# A helical minibinder against a lipocalin-like protein

The starting design is a 75-residue minibinder that lays two helices against a lipocalin-like protein from *Epilithonimonas*. The effects described here, structures and outcomes alike, come from a structure prediction model and may not carry over to real binding.

Target: MIKFLKKIFSSRNVIVEQSLLGNWKAIEFNDQKIEKVGFIDVNLNFQKEFVEIDTKLNSFGGLVETNSSGNWNLFGSILKTNFGESSAQSEVQFLDSNTIIFTPDPFFNSETVPFSKYVRDQN

Starting design: DDDDDDGEGEEVDLSQYYSIPALEVVLAITQTLLRLVRQQPDRHSPRNRRIRRELRRRIRLGRRALVLLRARAAQ

A model of the two together, with the target as the first chain:
């Protein structure tokens, strides 16, 4: 019983960070649905000690793909990210276990993407 | 070996495909990617140079389209 309750409380703390772990696909930037933005795929992959972002621009000039990695820390509902010389502080809001809003986006930040919405990538 | 874009004659008018808000997002993302690619350890590779050239081209096309769309909206 006591070990079970400890595991539940430990899982609850890990659930905040644990629920962020994995792959996330962008569906909105600045209230623009990705299909309206067109030809852009942005994926975040949160792992225990680092976060990766993969961006694909598939437009009239062909496919351009970039990948970058950084570190992250979660303090309450505030996500701090660092990608090289860039850093951001984002408010994190889970709409459900598979849908998250960042304010601003943890990579593109407040000057360029003050709001973004991601869904957990099930594939 | 930083390259200048010489892609004349095949330029696409992006104003036909985007609203102003959508184009602003595309430009912001593309400009951020250009900054990142310039900072990569392999920034001098032929692949990196081709990517940077294409990103600059897309930024130029987007800016031209944005000017055009904003002018139409002001009429």
């Amino acid at each position: 019983m006591i070990k079970f309750l400890k595991k539940i409380f430990s899982s609850r703390n890990v659930i905040v960070e644990q629920s962020l772990l994995g792959n996330w696909k962008a569906i909105e930037f600045n209230d623009q649905k990705i299909e309206k933005v067109g030809f852009i795929d942005v994926n975040l992959n949160f792992q225990k000690e680092f976060v990766e972002i993969d961006t694909k621009l598939n437009s009239f000039g062909g496919l351009v793909e970039t990948n970058s990695s950084g570190n992250w820390n979660l303090f309450g509902s505030i996500l701090k990210t660092n990608f090289g010389e860039s850093s951001a502080q984002s408010e994190v809001q889970f709409l459900d276990s598979n849908t998250i809003i960042f304010t601003p986006d943890p990579f593109f930040n407040s000057e360029t993407v003050p709001f973004s919405k991601y869904v957990r990538d099930q594939n | 070996d930083d390259d200048d874009d010489d892609g004349e004659g095949e330029e696409v008018d992006l104003s036909q495909y985007y609203s102003i808000p959508a184009l602003e997002v595309v430009l912001a993302i593309t400009q951020t990617l250009l900054r990142l690619v310039r900072q990569q350890p392999d920034r001098h590779s032929p692949r990196n140079r081709r990517i940077r050239r294409e990103l600059r081209r897309r930024i130029r096309l987007g800016r031209r389209a944005l000017v055009l769309l904003r002018a139409r909206a002001a009429q």

The binder's helix 2 presents Val25, Val26, Ile29, Thr32 and Leu33 to a largely hydrophobic target surface that includes Phe29, Val37, Ile40, Leu57 and Phe108. Helix 3 lies against the target's Val64, and its Arg58 hydrogen-bonds to the neighboring loop. Each round makes substitutions in the binder and compares the result with the running best, initially this design.

## The rim of the interface

Round 1 tests P21A, early in helix 2, where the proline rests on the target's Gln32. The substitution is predicted to be harmless. Alanine keeps the contact, which suggests that the ring is dispensable. The starting design remains the running best, as it does whenever a round brings no improvement.

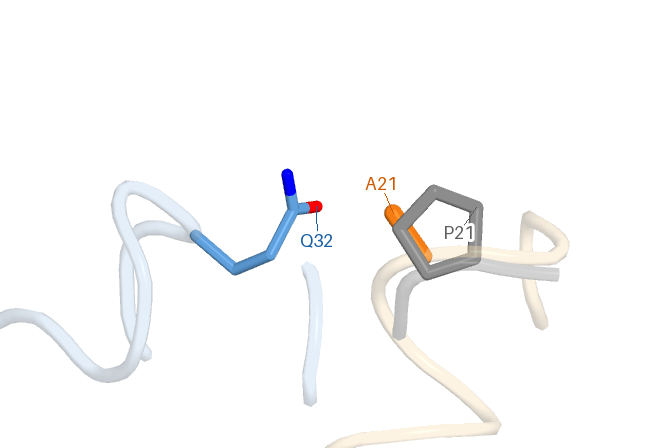
P21A beside the target's Gln32, with the old side chain in gray, the new one in orange and target residues in blue. These views use one predicted model apiece and draw its polar contacts as dashes; the text follows the consensus of the predictions, so the two can differ.

Round 2 makes R57H in helix 3, replacing an arginine that only grazes the target's Gly61. The score is essentially unchanged. Histidine finds no lasting partner, but there was probably little to lose.

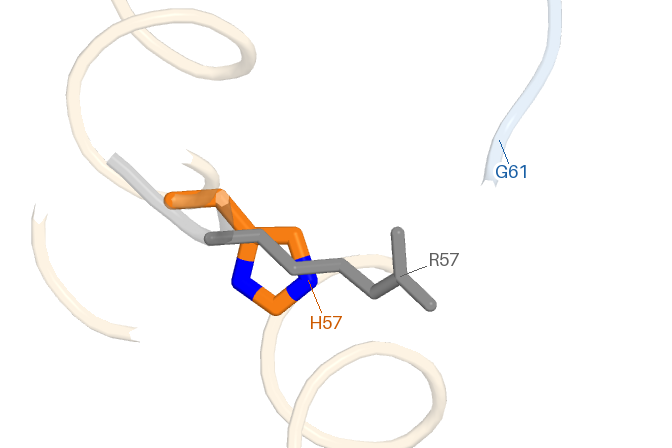
R57H and the target's Gly61.

Round 3 combines S19T/V26I. The binder's Ser19 brushes the target's Gln32, while its Val26 sits against the target's Val37 and Ile40. The pair is predicted to be tolerated. Thr19 stays peripheral, and Ile26 touches Val37 but loses Ile40, so the added bulk appears to buy no extra packing.

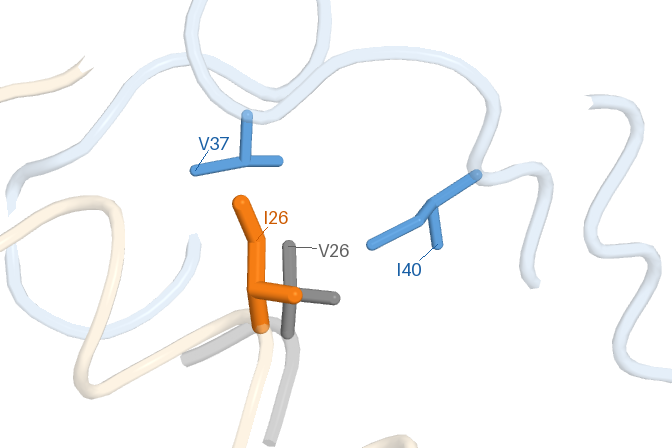
V26I with the target's Val37 and Ile40.

In round 4, A22G removes a methyl group lying at the edge of the target's Gln32, Lys36 and Val37. Neither gain nor loss is predicted. Glycine keeps the same faint contacts, and although it generally destabilizes helices, any such cost does not show here.

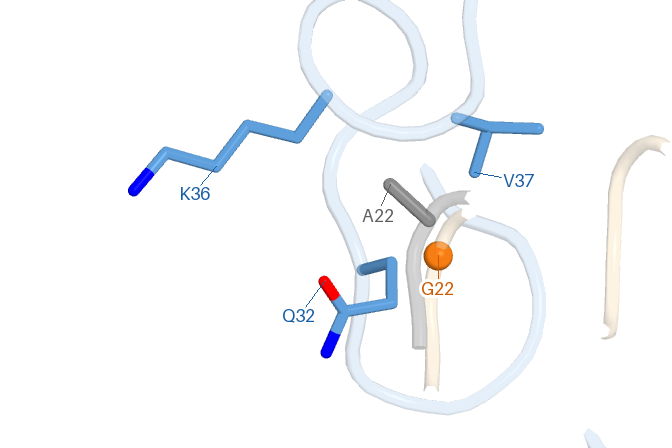
A22G near the target's Gln32, Lys36 and Val37.

## The hydrophobic face and its neighbors

Round 5 introduces Y18R/L33F. The binder's Tyr18 leans on the target's Val37, and its Leu33 fits against the target's Thr55, Leu57 and Thr66. The variant is inferior by the score and is set aside. The model cannot place it with confidence, so its contacts cannot be read. Phenylalanine may crowd the site, or arginine may be a poor replacement for an aromatic ring; the round does not separate these possibilities.

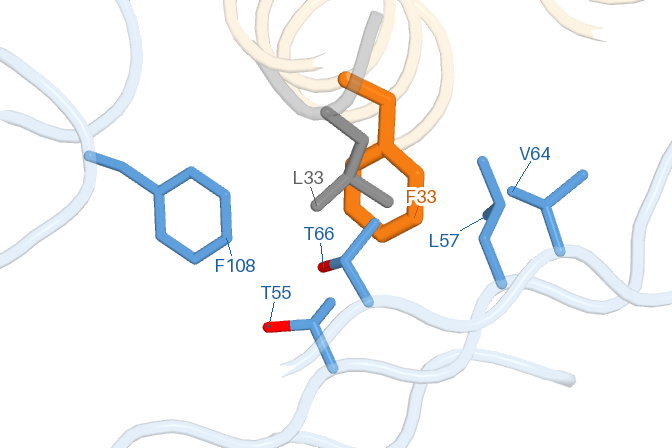
L33F among the target's Thr55, Leu57, Val64, Thr66 and Phe108.

Round 6 puts a charge on helix 3 with L55D, where leucine contacts the target's Val64. Predicted binding holds level. Aspartate merely skims the target's Leu57, but the binder's Ile51 now reaches the target's Val64 and Thr66, and its Arg47 bonds to the target backbone at Glu65. These contacts may offset the lost leucine.

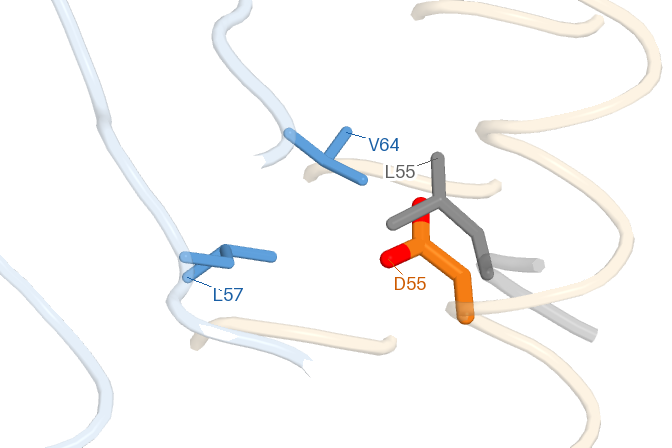
L55D with the target's Leu57 and Val64.

Round 7 tries Y17K at a loop tyrosine that lies on the target's Phe60. The change is predicted to be neutral. Lysine settles against the target's Phe39 instead, perhaps because its long aliphatic stem can also cover an aromatic ring.

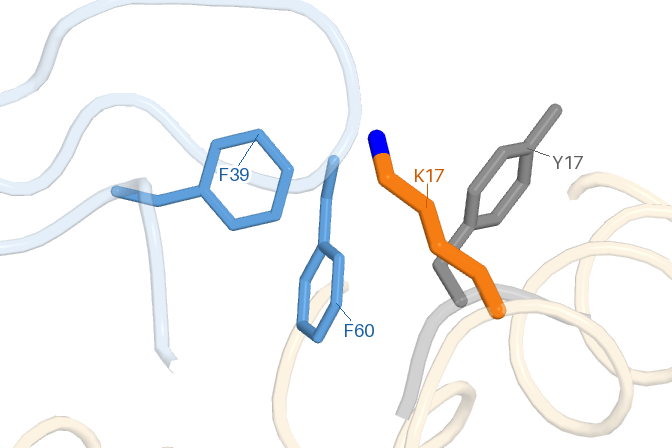
Y17K with the target's Phe39 and Phe60.

Round 8 makes R35K at a helix 2 position with no persistent target contact. The two designs score about alike. Lysine keeps the charge and only just reaches the target's Ser86, probably too lightly to matter.

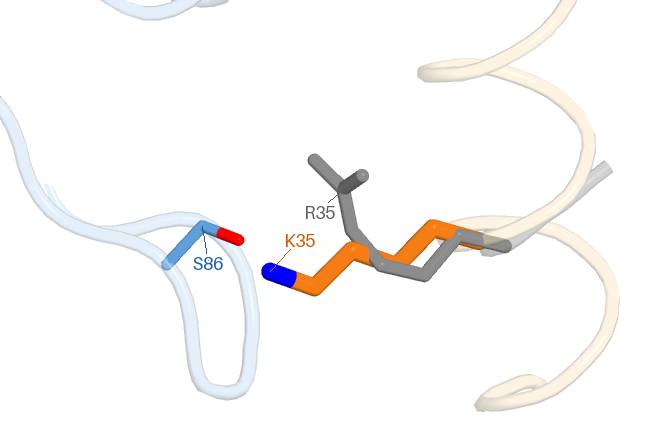
R35K and the target's Ser86.

## Around the target's Phe60 loop

Round 9 tests L14D, where a loop leucine rests against the target's Phe60. This design is predicted to bind more tightly and becomes the running best. Asp14 still touches Phe60 and adds a hydrogen bond to its backbone, while the binder's Leu23 and Leu61 close in on the same residue. The gain plausibly reflects a better seating of the whole target loop, whose exposed backbone suits polar partners and whose ring suits leucines.

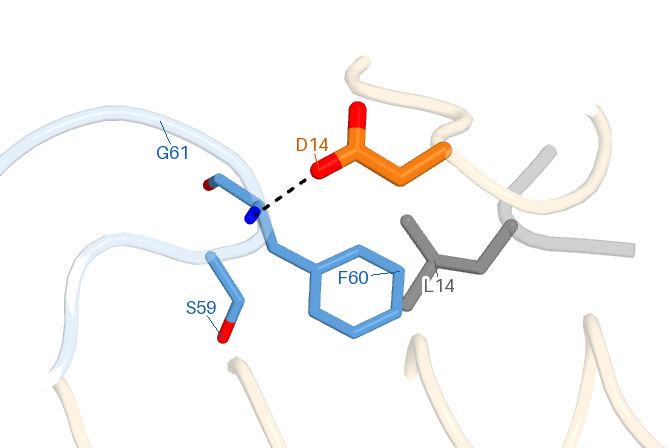
L14D beside the target's Ser59, Phe60 and Gly61.

Round 10 makes R58K. In the running best, this arginine bonds to the target backbone at Ser59 and Gly62 and lies against Phe60 and Val64. The result is a large predicted gain, and the substitution is carried forward. Lys58 bonds to the target backbone at Ser59, Gly61 and Gly62, with its stem along Leu57 and Val64. The binder's Arg57 also gains a backbone bond to Gly61. With the charge unchanged, shape is the likely explanation: a compact ammonium group may fit among the loop's carbonyl oxygens better than a broad, flat guanidinium.

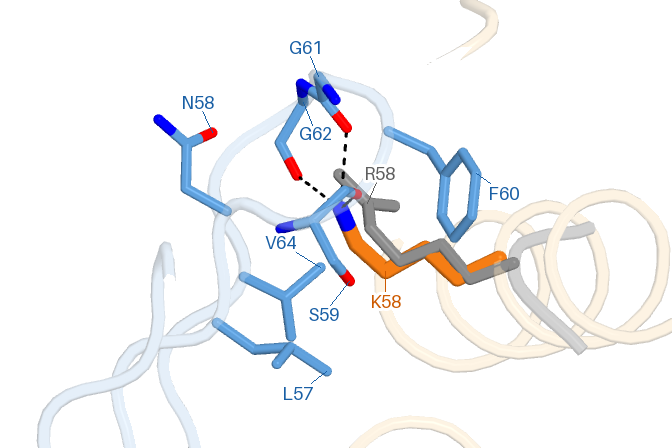
R58K with the target's Leu57, Asn58, Ser59, Phe60, Gly61, Gly62 and Val64.

Round 11 pairs V12M/S19H. The binder's Val12 now touches the target's Phe60, and Ser19 still brushes the target's Gln32. No clear difference is predicted. Neither new side chain holds a contact, and several binder residues slip off the target's Val37. The contacts do not explain why this costs so little.

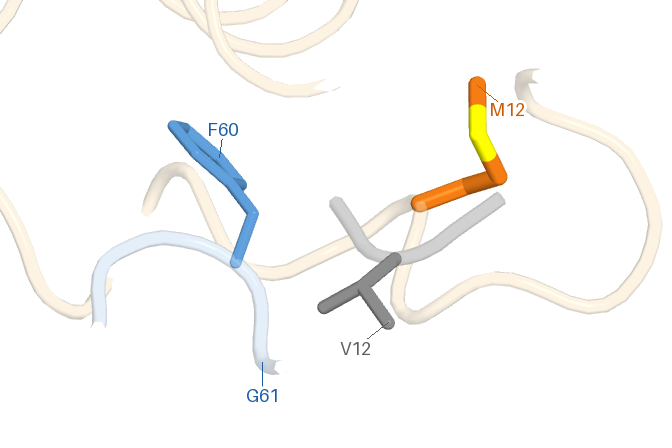
V12M near the target's Phe60 and Gly61.

## The central helix

Round 12 introduces V25I/L33D. The binder's Val25 contacts the target's Phe29, Asn30 and Val37, while Leu33 now lies against the target's Thr55, Phe107 and Phe108. The pair is predicted to be advantageous and joins the running best. Ile25 packs against the target's Phe29, Gln32 and Val37, and Asp33 hydrogen-bonds to its Thr55 and Thr66. Burying a carboxylate is usually costly, but threonine hydroxyls can satisfy it, and isoleucine may fill its hydrophobic site more fully. Neither substitution can be credited alone. Asp14 loses its backbone bond, so the improvement does not require it.

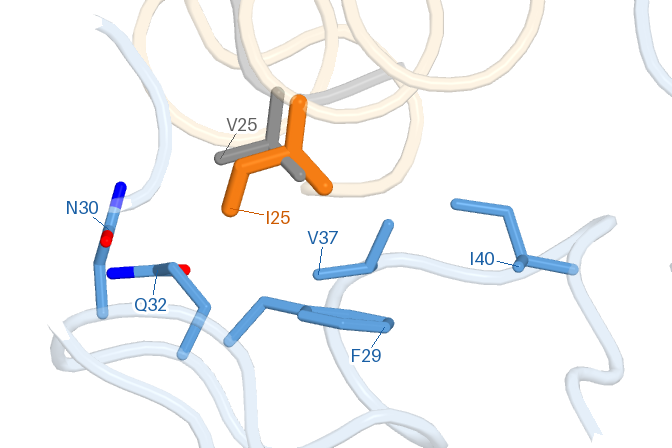
V25I among the target's Phe29, Asn30, Gln32, Val37 and Ile40.

Round 13 makes I25G/V26A. The binder's Ile25 holds the contacts just described, while Val26 only skirts the target's Val37, Gly38, Ile40 and Ser59. The variant is predicted to bind far more weakly and is dropped. Gly25 hardly reaches the target's Val37, Ala26 meets its Phe60, and the binder's Pro21, Ala22 and Ala28 lose their contacts, although new ones form farther along the chain. Lost hydrophobic bulk and a more flexible helix probably loosen this end of the interface, but the two substitutions are not tested separately.

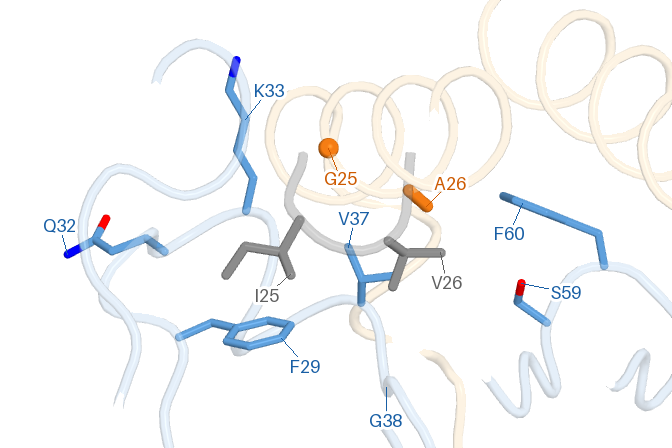
I25G/V26A with the target's Phe29, Gln32, Lys33, Val37, Gly38, Ser59 and Phe60.

## The flanks of the interface

Round 14 applies Y17S to the tyrosine, which now sits on the target's Phe39. The substitution is predicted to be tolerated. Serine makes only glancing contact, suggesting that this aromatic pairing contributes little.

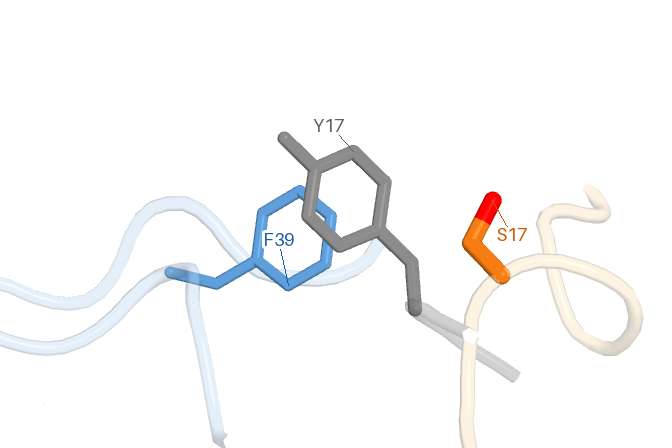
Y17S and the target's Phe39, with the old binder laid onto the new pose.

Round 15 tries Y17E at the same tyrosine on the target's Phe39. Again the score hardly moves. Glutamate also just grazes the ring. Since lysine, serine and glutamate are all accepted, the position is probably exposed enough to take varied chemistry.

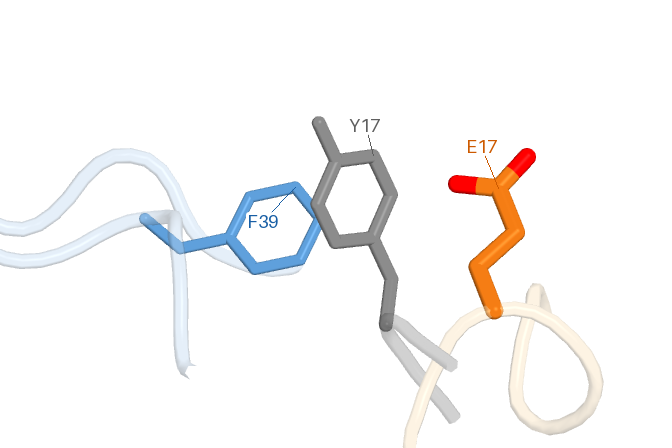
Y17E and the target's Phe39, with the old binder laid onto the new pose.

In round 16, E24P replaces a glutamate in marginal contact with the target's Thr112. It is predicted to be harmless. Proline keeps that slight contact, and its place near the start of helix 2, where prolines disrupt least, may explain the tolerance.

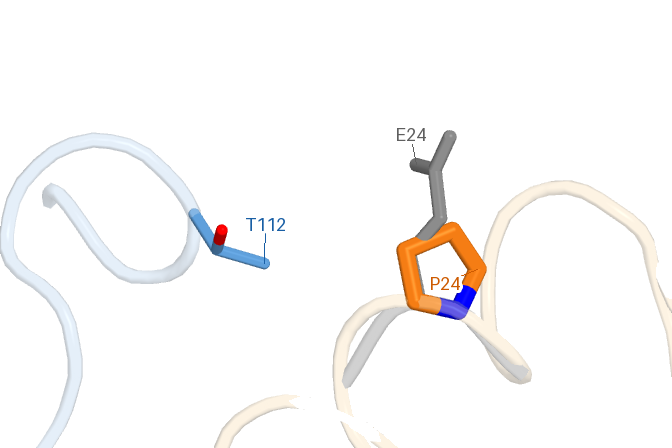
E24P beside the target's Thr112.

Round 17 makes D3E in the binder's acidic N-terminal segment, which at this position has no stable target contact. Predicted binding is unaltered. Glutamate likewise stays clear of the target, and Asp14 regains its bond to the target's Phe60 backbone without evident benefit.

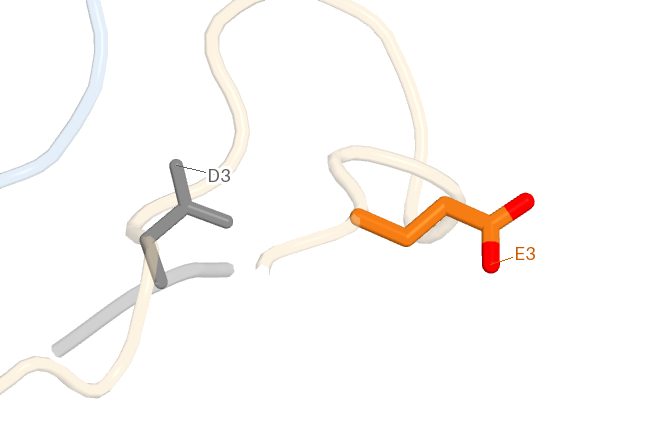
D3E, with the old binder laid onto the new pose and no target residue close enough to draw.

Round 18 tests E54N, where glutamate lies against the target's Val64. The variant is neither superior nor inferior by the score. Asparagine preserves the contact, so the negative charge seems unnecessary.

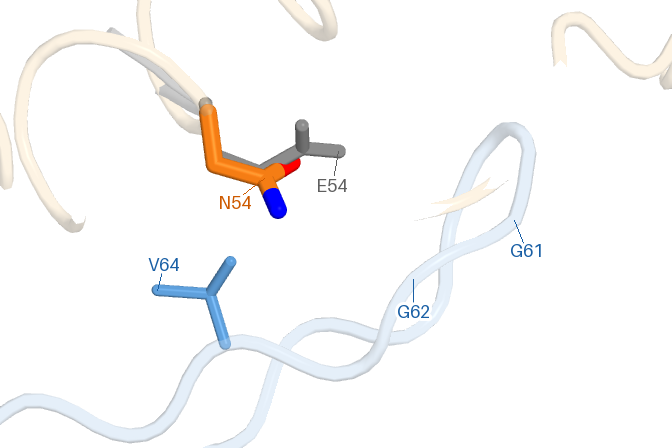
E54N with the target's Gly61, Gly62 and Val64.

Round 19 makes Q40S, shortening a loop glutamine that hydrogen-bonds to the target's Ser68 and the backbone of its Asn67. The predicted effect is negligible. Serine loses these bonds, which may be worth little at an edge where water can replace them.

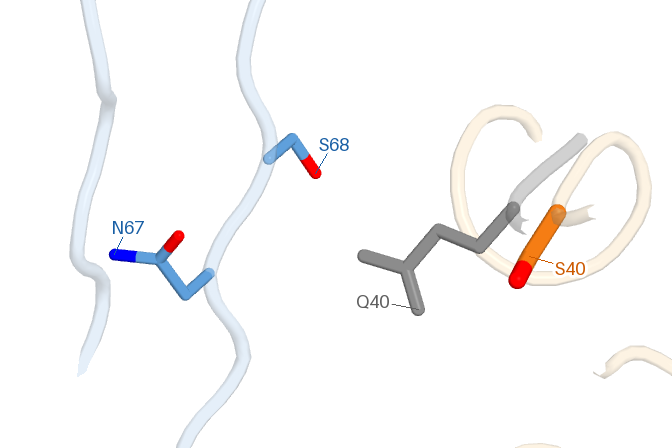
Q40S with the target's Asn67 and Ser68.

## The complete interface

The best design is that of round 12, carrying L14D/V25I/L33D/R58K. It is far superior to the start by the score, and its interface is predicted with confidence.

Final design: DDDDDDGEGEEVDDSQYYSIPALEIVLAITQTDLRLVRQQPDRHSPRNRRIRRELRRKIRLGRRALVLLRARAAQ

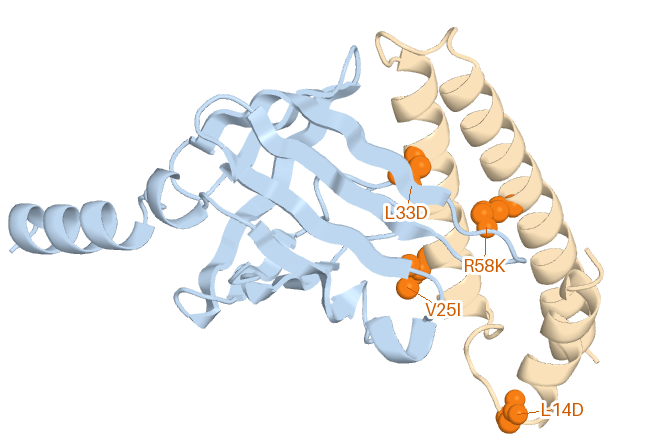
The final complex, with the target in pale blue, the binder in pale orange and the side chains that differ from the start as orange spheres.

The predictions favor a binder that combines hydrophobic packing with well-placed polar groups. On helix 2, they favor branched hydrophobic side chains at positions 25 and 29 against the target's Phe29, Val37, Ile40 and Phe108, though position 29 is never varied. Aspartate at 33, facing the target's Thr55 and Thr66, is favored in combination with Ile25.

At the target's Phe60 loop, the clearest preference is for lysine over arginine at binder position 58, where it bonds to the backbone. Aspartate is preferred to leucine at 14, with the binder's Leu23 and Leu61 packing against the target's Phe60. Binder positions 17, 19, 24, 40 and 54 accept the replacements tried. The predictions argue against stripping positions 25 and 26 down to glycine and alanine, and against combining arginine at 18 with phenylalanine at 33.